# Point mutations in a nanobody directed at a 4-fold beta flower domain

The nanobody (VHH) covered a surface made mostly of loops, with some adjoining strand residues, on a 4-fold beta flower domain-containing protein from Hyphomicrobiales. All structures and effects on binding described here came from computational prediction, and none was measured in a laboratory.

Target sequence: MEPLYDRQGRVRAWLQEEHGRIISLQGCHLASIEGHSVYDRFGQHIGWWKNGHMRNSRGAVVVWAADAFGLGVIRPPLLPPPAEPTAPHVAATWQTRSTPPAHPARSASWAVEFPF

Starting binder sequence: QVQLQESGGGLVQAGGSLRLSCAASGRTSDLNLMGWFRQAPGTEREFVAAIYVKSGSTYYADSVKGRFTISIDKAKNTVYLQMNSLKPEDTAVYYCAAISDDSGGKSRLYWGQGTQVTVSS

Here is the predicted structure of the unmutated complex.
Amino acid sequence: MEPLYDRQGRVRAWLQEEHGRIISLQGCHLASIEGHSVYDRFGQHIGWWKNGHMRNSRGAVVVWAADAFGLGVIRPPLLPPPAEPTAPHVAATWQTRSTPPAHPARSASWAVEFPF
Amino acid sequence: QVQLQESGGGLVQAGGSLRLSCAASGRTSDLNLMGWFRQAPGTEREFVAAIYVKSGSTYYADSVKGRFTISIDKAKNTVYLQMNSLKPEDTAVYYCAAISDDSGGKSRLYWGQGTQVTVSS
Repeated sequence: MEPLYDRQGRVRAWLQEEHGRIISLQGCHLASIEGHSVYDRFGQHIGWWKNGHMRNSRGAVVVWAADAFGLGVIRPPLLPPPAEPTAPHVAATWQTRSTPPAHPARSASWAVEFPF
Repeated sequence: QVQLQESGGGLVQAGGSLRLSCAASGRTSDLNLMGWFRQAPGTEREFVAAIYVKSGSTYYADSVKGRFTISIDKAKNTVYLQMNSLKPEDTAVYYCAAISDDSGGKSRLYWGQGTQVTVSS
């Protein structure tokens, strides 16, 4: 899986790219990426995925992959990732999806809150 | 094993308020996400509100934003839904939902039995 970093350069989550899943450090399914939309486990739209990073409803960067671009924020030094979880499982999720809101303008800021 | 018990439903006039409670019992240390869904007759169950237990981050369906507030009392493992400015279209059975994630990476979804909310015009 590909590590996803926070504003401090620490791995906050894993991207299971082949399934479009954001996975916790413990191997739990946190969110799904469908096209450019990110949905939580209740099927609610919580952000957008593009250019290797996630932004929230205020356009702020939530998490980013090492190859991300267009962040508009200063990249911290990357800390070493922890061990990948050995057996990530499919989490129970609500099957319907909320309608995505209008895509916000990108912000040159880090998210204040994590939606996970 | 987690059990969810809703309470606080009832009949209220349009413009009124109700507060729903959902008490979680059993193995609650692994609860990650709690929330509310609702279902009117002849419709699918729809999302209302959710709260992440650890961060306190909240999410709302657009139809309830600004009127409903979800909150949690972590000591009691109880989630509340404060419903203000109620409309007849809020009439539904309200279900508590919870997702647990154990240290082994297993997730389970739990549902309460539901509580009826009826908003008269």

Both chains were numbered sequentially, without an antibody numbering scheme. In the starting model, target F42 was surrounded by binder L33, F37, F47, A50, A97 and I99, while target W94 lay against framework residues F37, R45 and W111. CDR3 engaged target R41, and CDR2 reached the target's C-terminal P115 and F116. Each mutant was made from the running best and compared with it.

Mutant 1. L33F enlarged a CDR1 leucine that rested against target F42. Its predicted effect on binding, judged against the starting design, was a reduction. The mutant could not be placed on the target with confidence, possibly because a rigid ring did not fit the space beside F42. The starting design remained the running best.

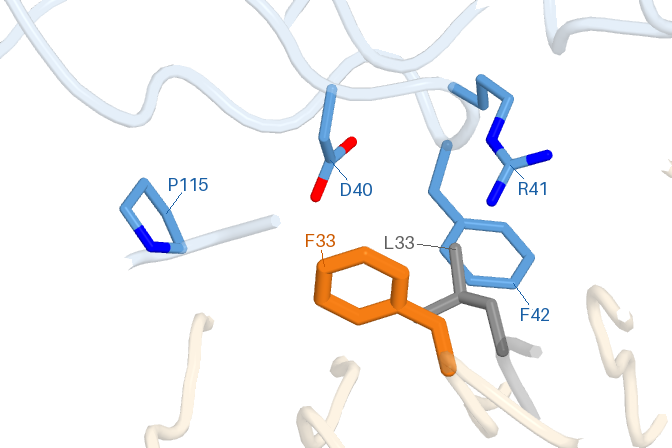
L33F beside target D40, R41, F42 and P115, with the old side chain in gray, the new one in orange and target residues in blue. Throughout, dashed lines are the polar contacts of just the one model drawn; some don't hold up in repeat predictions, and the text doesn't count them.

Mutant 2. K106N replaced a CDR3 lysine that only grazed target H89. The mutation was expected to strengthen the complex greatly, and it was carried forward. N106 had no consistent contact with the target, and the gains appeared in CDR2, where S55 hydrogen-bonded to the backbone of target F116, and S57 both packed against target P115 and bonded to its backbone. A small shift in the binder's seating may have been responsible, but local contacts did not explain the result.

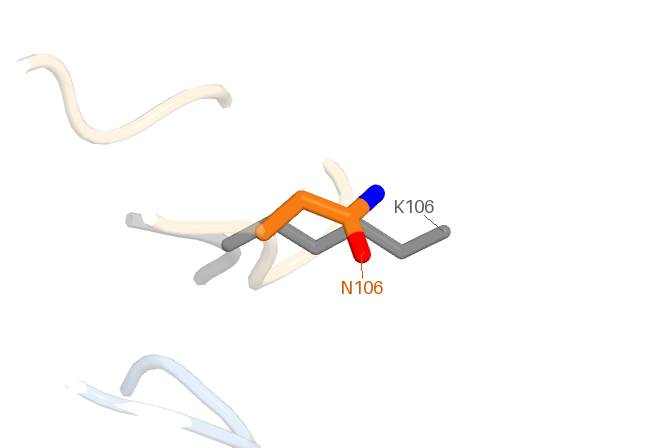
K106N, with the old binder laid onto the new pose and no target residue near enough to be drawn.

Mutant 3. Y59R changed a CDR2 tyrosine that lay against target I46 and hydrogen-bonded to the backbone of target P115. In terms of predicted binding, it made the binder superior to the running best and was retained. R59 preserved the I46 contact and added a salt bridge to target D40, probably because arginine combines a long aliphatic stem with a positive tip. This apparently outweighed the loss of the S57 contacts with P115 and of a hydrogen bond from binder Y52 to the backbone of target L30.

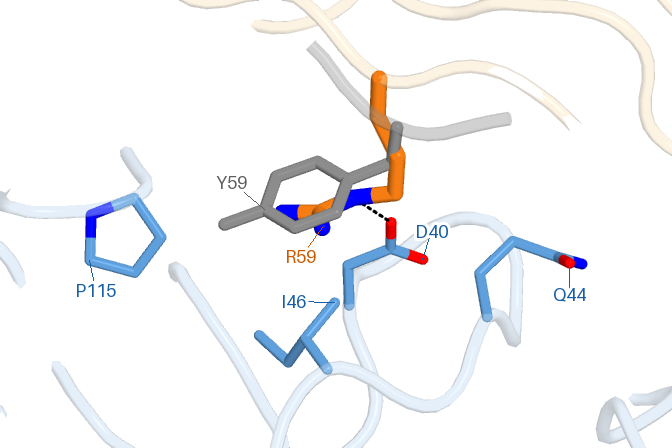
Y59R with target D40, Q44, I46 and P115.

Mutant 4. G35F placed an aromatic ring on a CDR1 glycine that was in marginal contact with target F42. The computed effect on binding was a large reduction, and the mutation was discarded. No reliable pose was found. Glycine probably left room for F42 that a side chain would occupy.

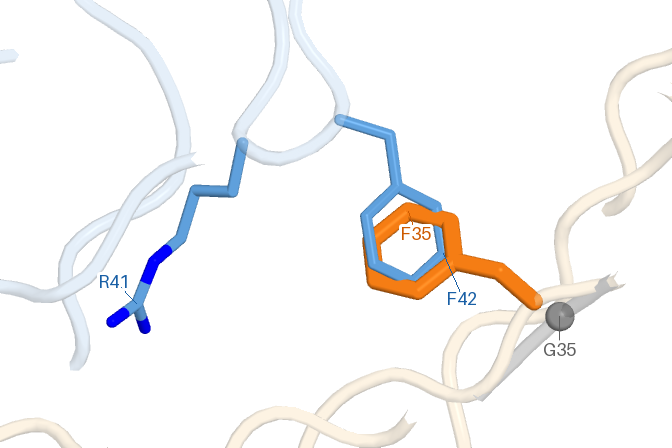
G35F laid onto the earlier design's pose, with target R41 and F42.

Mutant 5. S57F replaced a CDR2 serine that now hydrogen-bonded to the backbone of target F116. It was expected to strengthen the complex and joined K106N and Y59R in the running best. F57 gave up the hydrogen bond but packed against target E113, P115 and F116. Proline and phenylalanine are both good partners for an aromatic ring, so a close nonpolar fit on this terminal segment was the likely benefit.

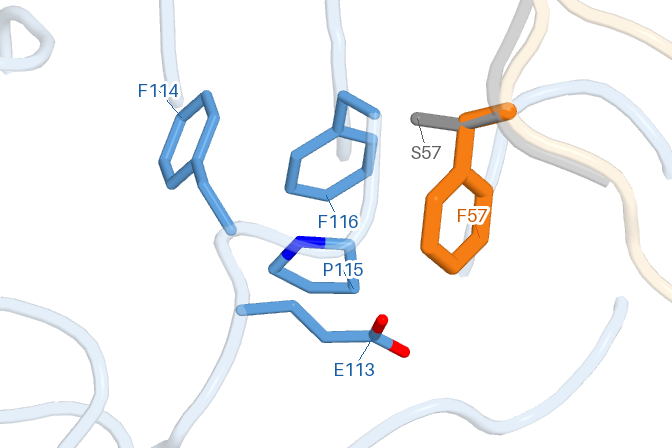
S57F with target E113, F114, P115 and F116.

Mutant 6. G104D added a negative charge at a CDR3 position with no persistent target contact. The modelled binder was about on par with the running best, so the mutation was not kept. D104 also found no partner, which suggested that it remained in solvent.

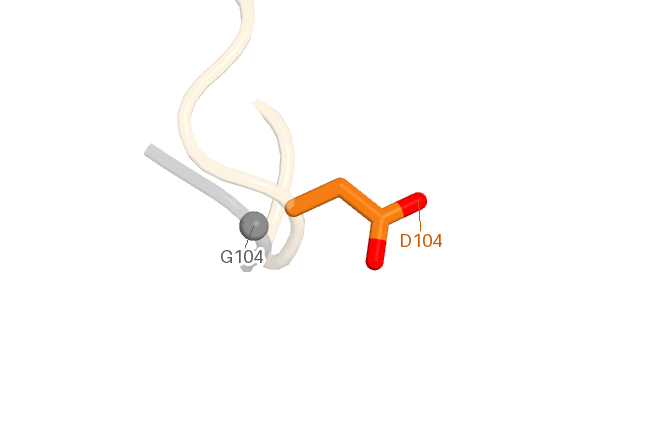
G104D, with no target residue close enough to be drawn.

Mutant 7. G35L put an aliphatic side chain on the glycine at the edge of target F42. The predicted effect on binding was a large reduction, and G35 was kept. As with phenylalanine, the docking was uncertain. The shared result of a ring and a more flexible branched chain pointed to bulk as the problem.

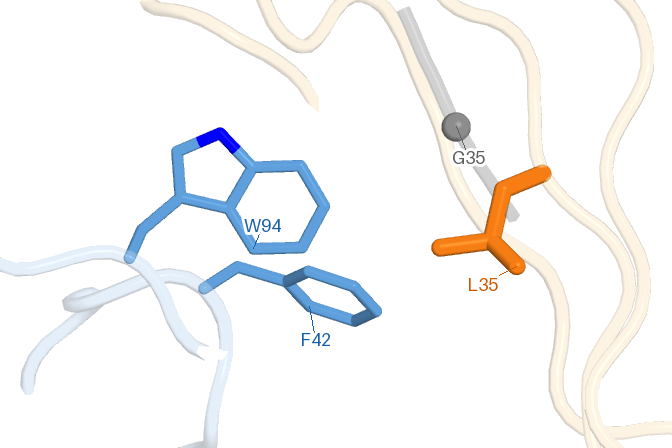
G35L with target F42 and W94.

Mutant 8. S107G removed a CDR3 side chain from a residue that hydrogen-bonded to target R41 and the A92 backbone and lay against target A91 and A92. It was expected to leave the complex essentially unchanged and was not adopted. In place of those contacts, G107 formed a main-chain hydrogen bond with the backbone of target V90. The loop seemed able to exchange one polar arrangement for another at little cost.

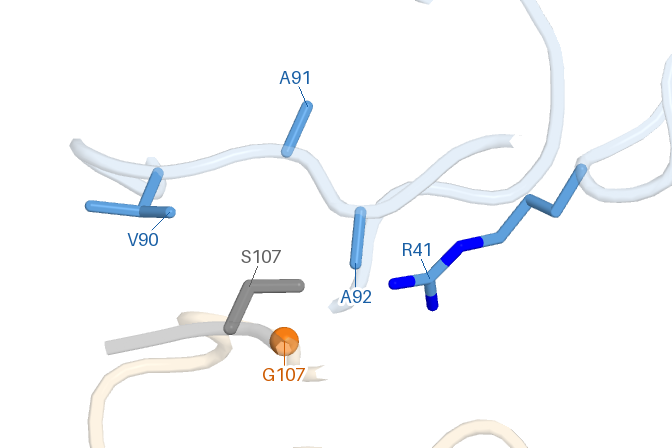
S107G with target R41, V90, A91 and A92.

Mutant 9. I99Q introduced an amide where a CDR3 isoleucine packed against target R41 and F42. In predicted binding, the mutant was far inferior to the running best and was dropped. It had no dependable pose. Glutamine presumably could not reproduce the branched nonpolar surface that isoleucine offered to the F42 ring and the R41 stem.

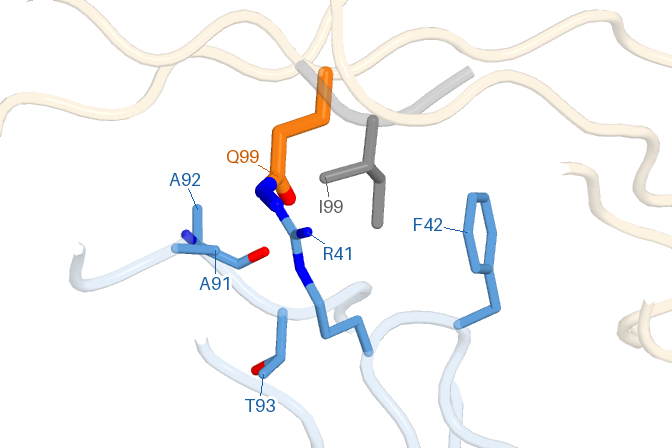
I99Q with target R41, F42, A91, A92 and T93.

Mutant 10. F57L substituted leucine for the ring lying on target E113, P115 and F116. The computed effect on binding was a large reduction, so F57 stayed. L57 still touched P115 and F116 but did not reach E113, and the bond from binder S55 to the F116 backbone disappeared. New contacts of binder L33 with target R41 and binder R59 with target Q44 did not compensate. The shape of the phenyl ring appeared to matter beyond its hydrophobicity.

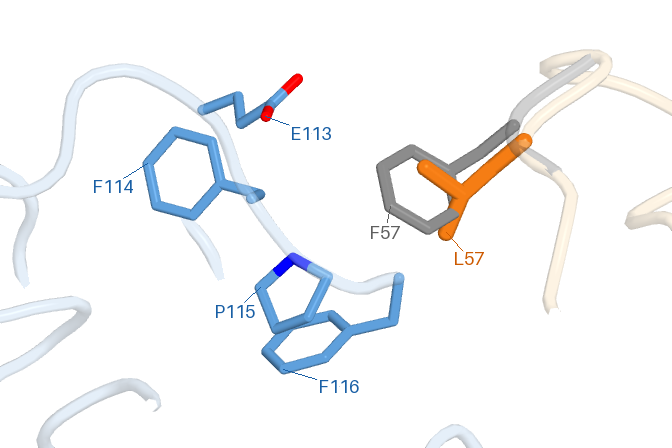
F57L with target E113, F114, P115 and F116.

Mutant 11. I99V shortened by one carbon the isoleucine against target R41 and F42. It was expected to weaken the complex, though less than I99Q, and was set aside. V99 kept both partners, while binder Y52 gained a hydrogen bond to target D40 and binder D101 touched target C28. However, S55 and F57 lost their contacts with target F116, and R59 no longer packed against D40. The full volume of isoleucine may have helped to seat the whole binder, including CDR2.

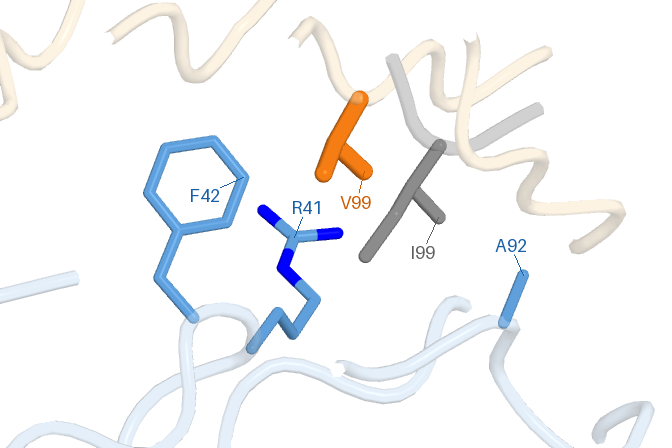
I99V with target R41, F42 and A92.

Mutant 12. A97L enlarged an alanine at the base of CDR3 that touched target F42. Predicted binding was roughly on par with the running best, which was left unaltered. L97 still met F42, and binder L109 gained a contact with target T93. This side of the pocket apparently had spare room, but filling it brought no clear benefit.

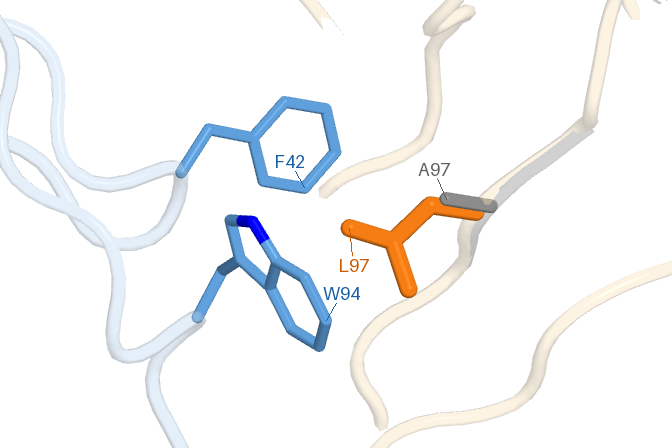
A97L with target F42 and W94.

Mutant 13. M34V changed a CDR1 methionine that only brushed target F42. Its modelled effect on binding was about neutral, and it was not carried forward. V34 was equally peripheral. This side chain usually points into the nanobody core, which would explain the insensitivity of the interface.

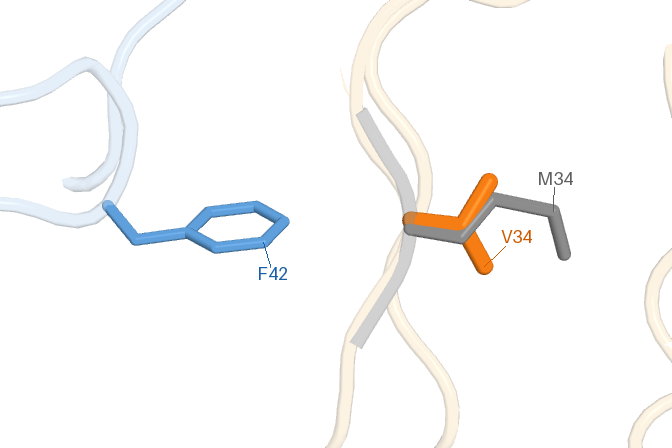
M34V with target F42.

Mutant 14. Y52E replaced a CDR2 tyrosine that lay against target F116. It was expected to weaken the complex severely and was rejected. The mutant lacked a confident placement on the target. Glutamate removed the aromatic contact and may also have been repelled by the nearby target D40.

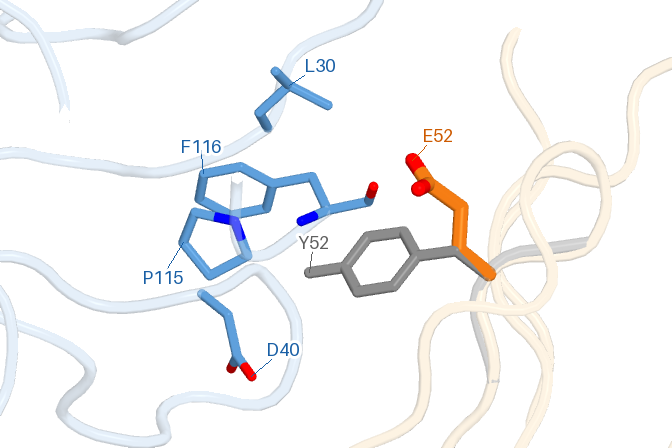
Y52E laid onto the earlier design's pose, with target L30, D40, P115 and F116.

Mutant 15. F57W enlarged the ring that covered target E113, P115 and F116. In predicted binding, it made the binder far inferior to the running best, and F57 was again retained. W57 hydrogen-bonded to E113 and stayed on P115 but lost F116, while binder R59 ceased to pack against target D40. With serine, leucine and tryptophan all poorer, the site seemed to select for the particular size and shape of phenylalanine.

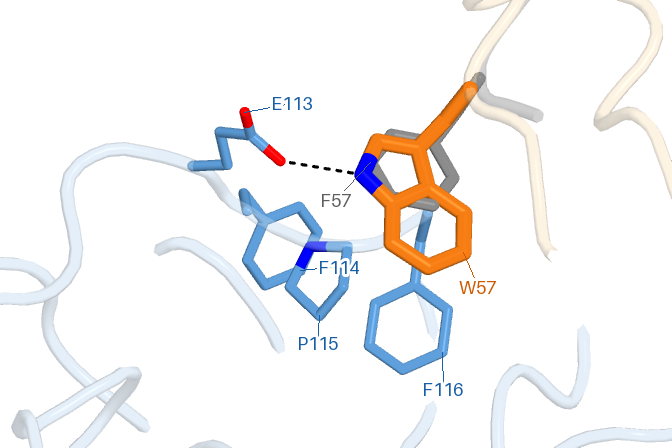
F57W with target E113, F114, P115 and F116.

Mutant 16. S55Y replaced the CDR2 serine that hydrogen-bonded to the backbone of target F116. The computed effect on binding was a large reduction, and the mutation was not kept. Y55 lay against target S24, Q26 and L30, binder Y52 moved from F116 to L30, and binder L33 touched target R41. Contacts of binder F57 with target E113 and binder F37 with target W94 were lost. The bulky ring probably drew the binder toward a neighboring patch at the expense of established contacts.

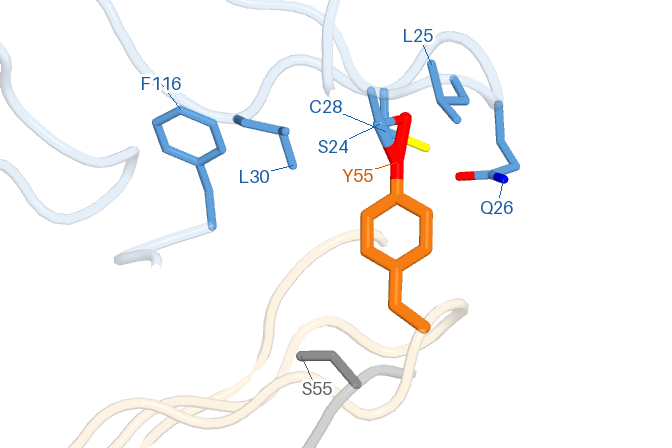
S55Y with target S24, L25, Q26, C28, L30 and F116.

The best design overall was K106N/Y59R/S57F. It was predicted to bind far better than the starting design, and its interface was modelled with confidence.

Final binder sequence: QVQLQESGGGLVQAGGSLRLSCAASGRTSDLNLMGWFRQAPGTEREFVAAIYVKSGFTRYADSVKGRFTISIDKAKNTVYLQMNSLKPEDTAVYYCAAISDDSGGNSRLYWGQGTQVTVSS

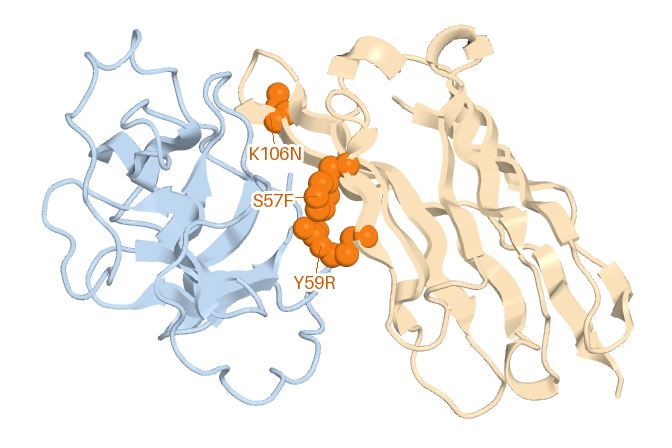
The final complex, with the target in pale blue, the binder in pale orange and the side chains that differ from the start as orange spheres.

The predictions favored a closely fitted nonpolar pocket for target F42, with leucine at binder position 33, isoleucine at 99 and glycine at 35. Binder F37, R45, L109 and W111 covered target W94, and D101 paired with target R41, although none of these binder residues was varied. At the target's C-terminus, the preferred arrangement was an aromatic Y52, a small hydrogen-bonding S55 and phenylalanine at 57, with R59 alongside to span target I46 and the acidic D40. Asparagine was favored over lysine at 106 for reasons that remained unclear, while the substitutions tried at 34, 97, 104 and 107 made little difference. The changes to avoid, according to the models, were added bulk at 33, 35 or 55, a smaller or polar residue at 99, an acid at 52, and a smaller or larger replacement for F57.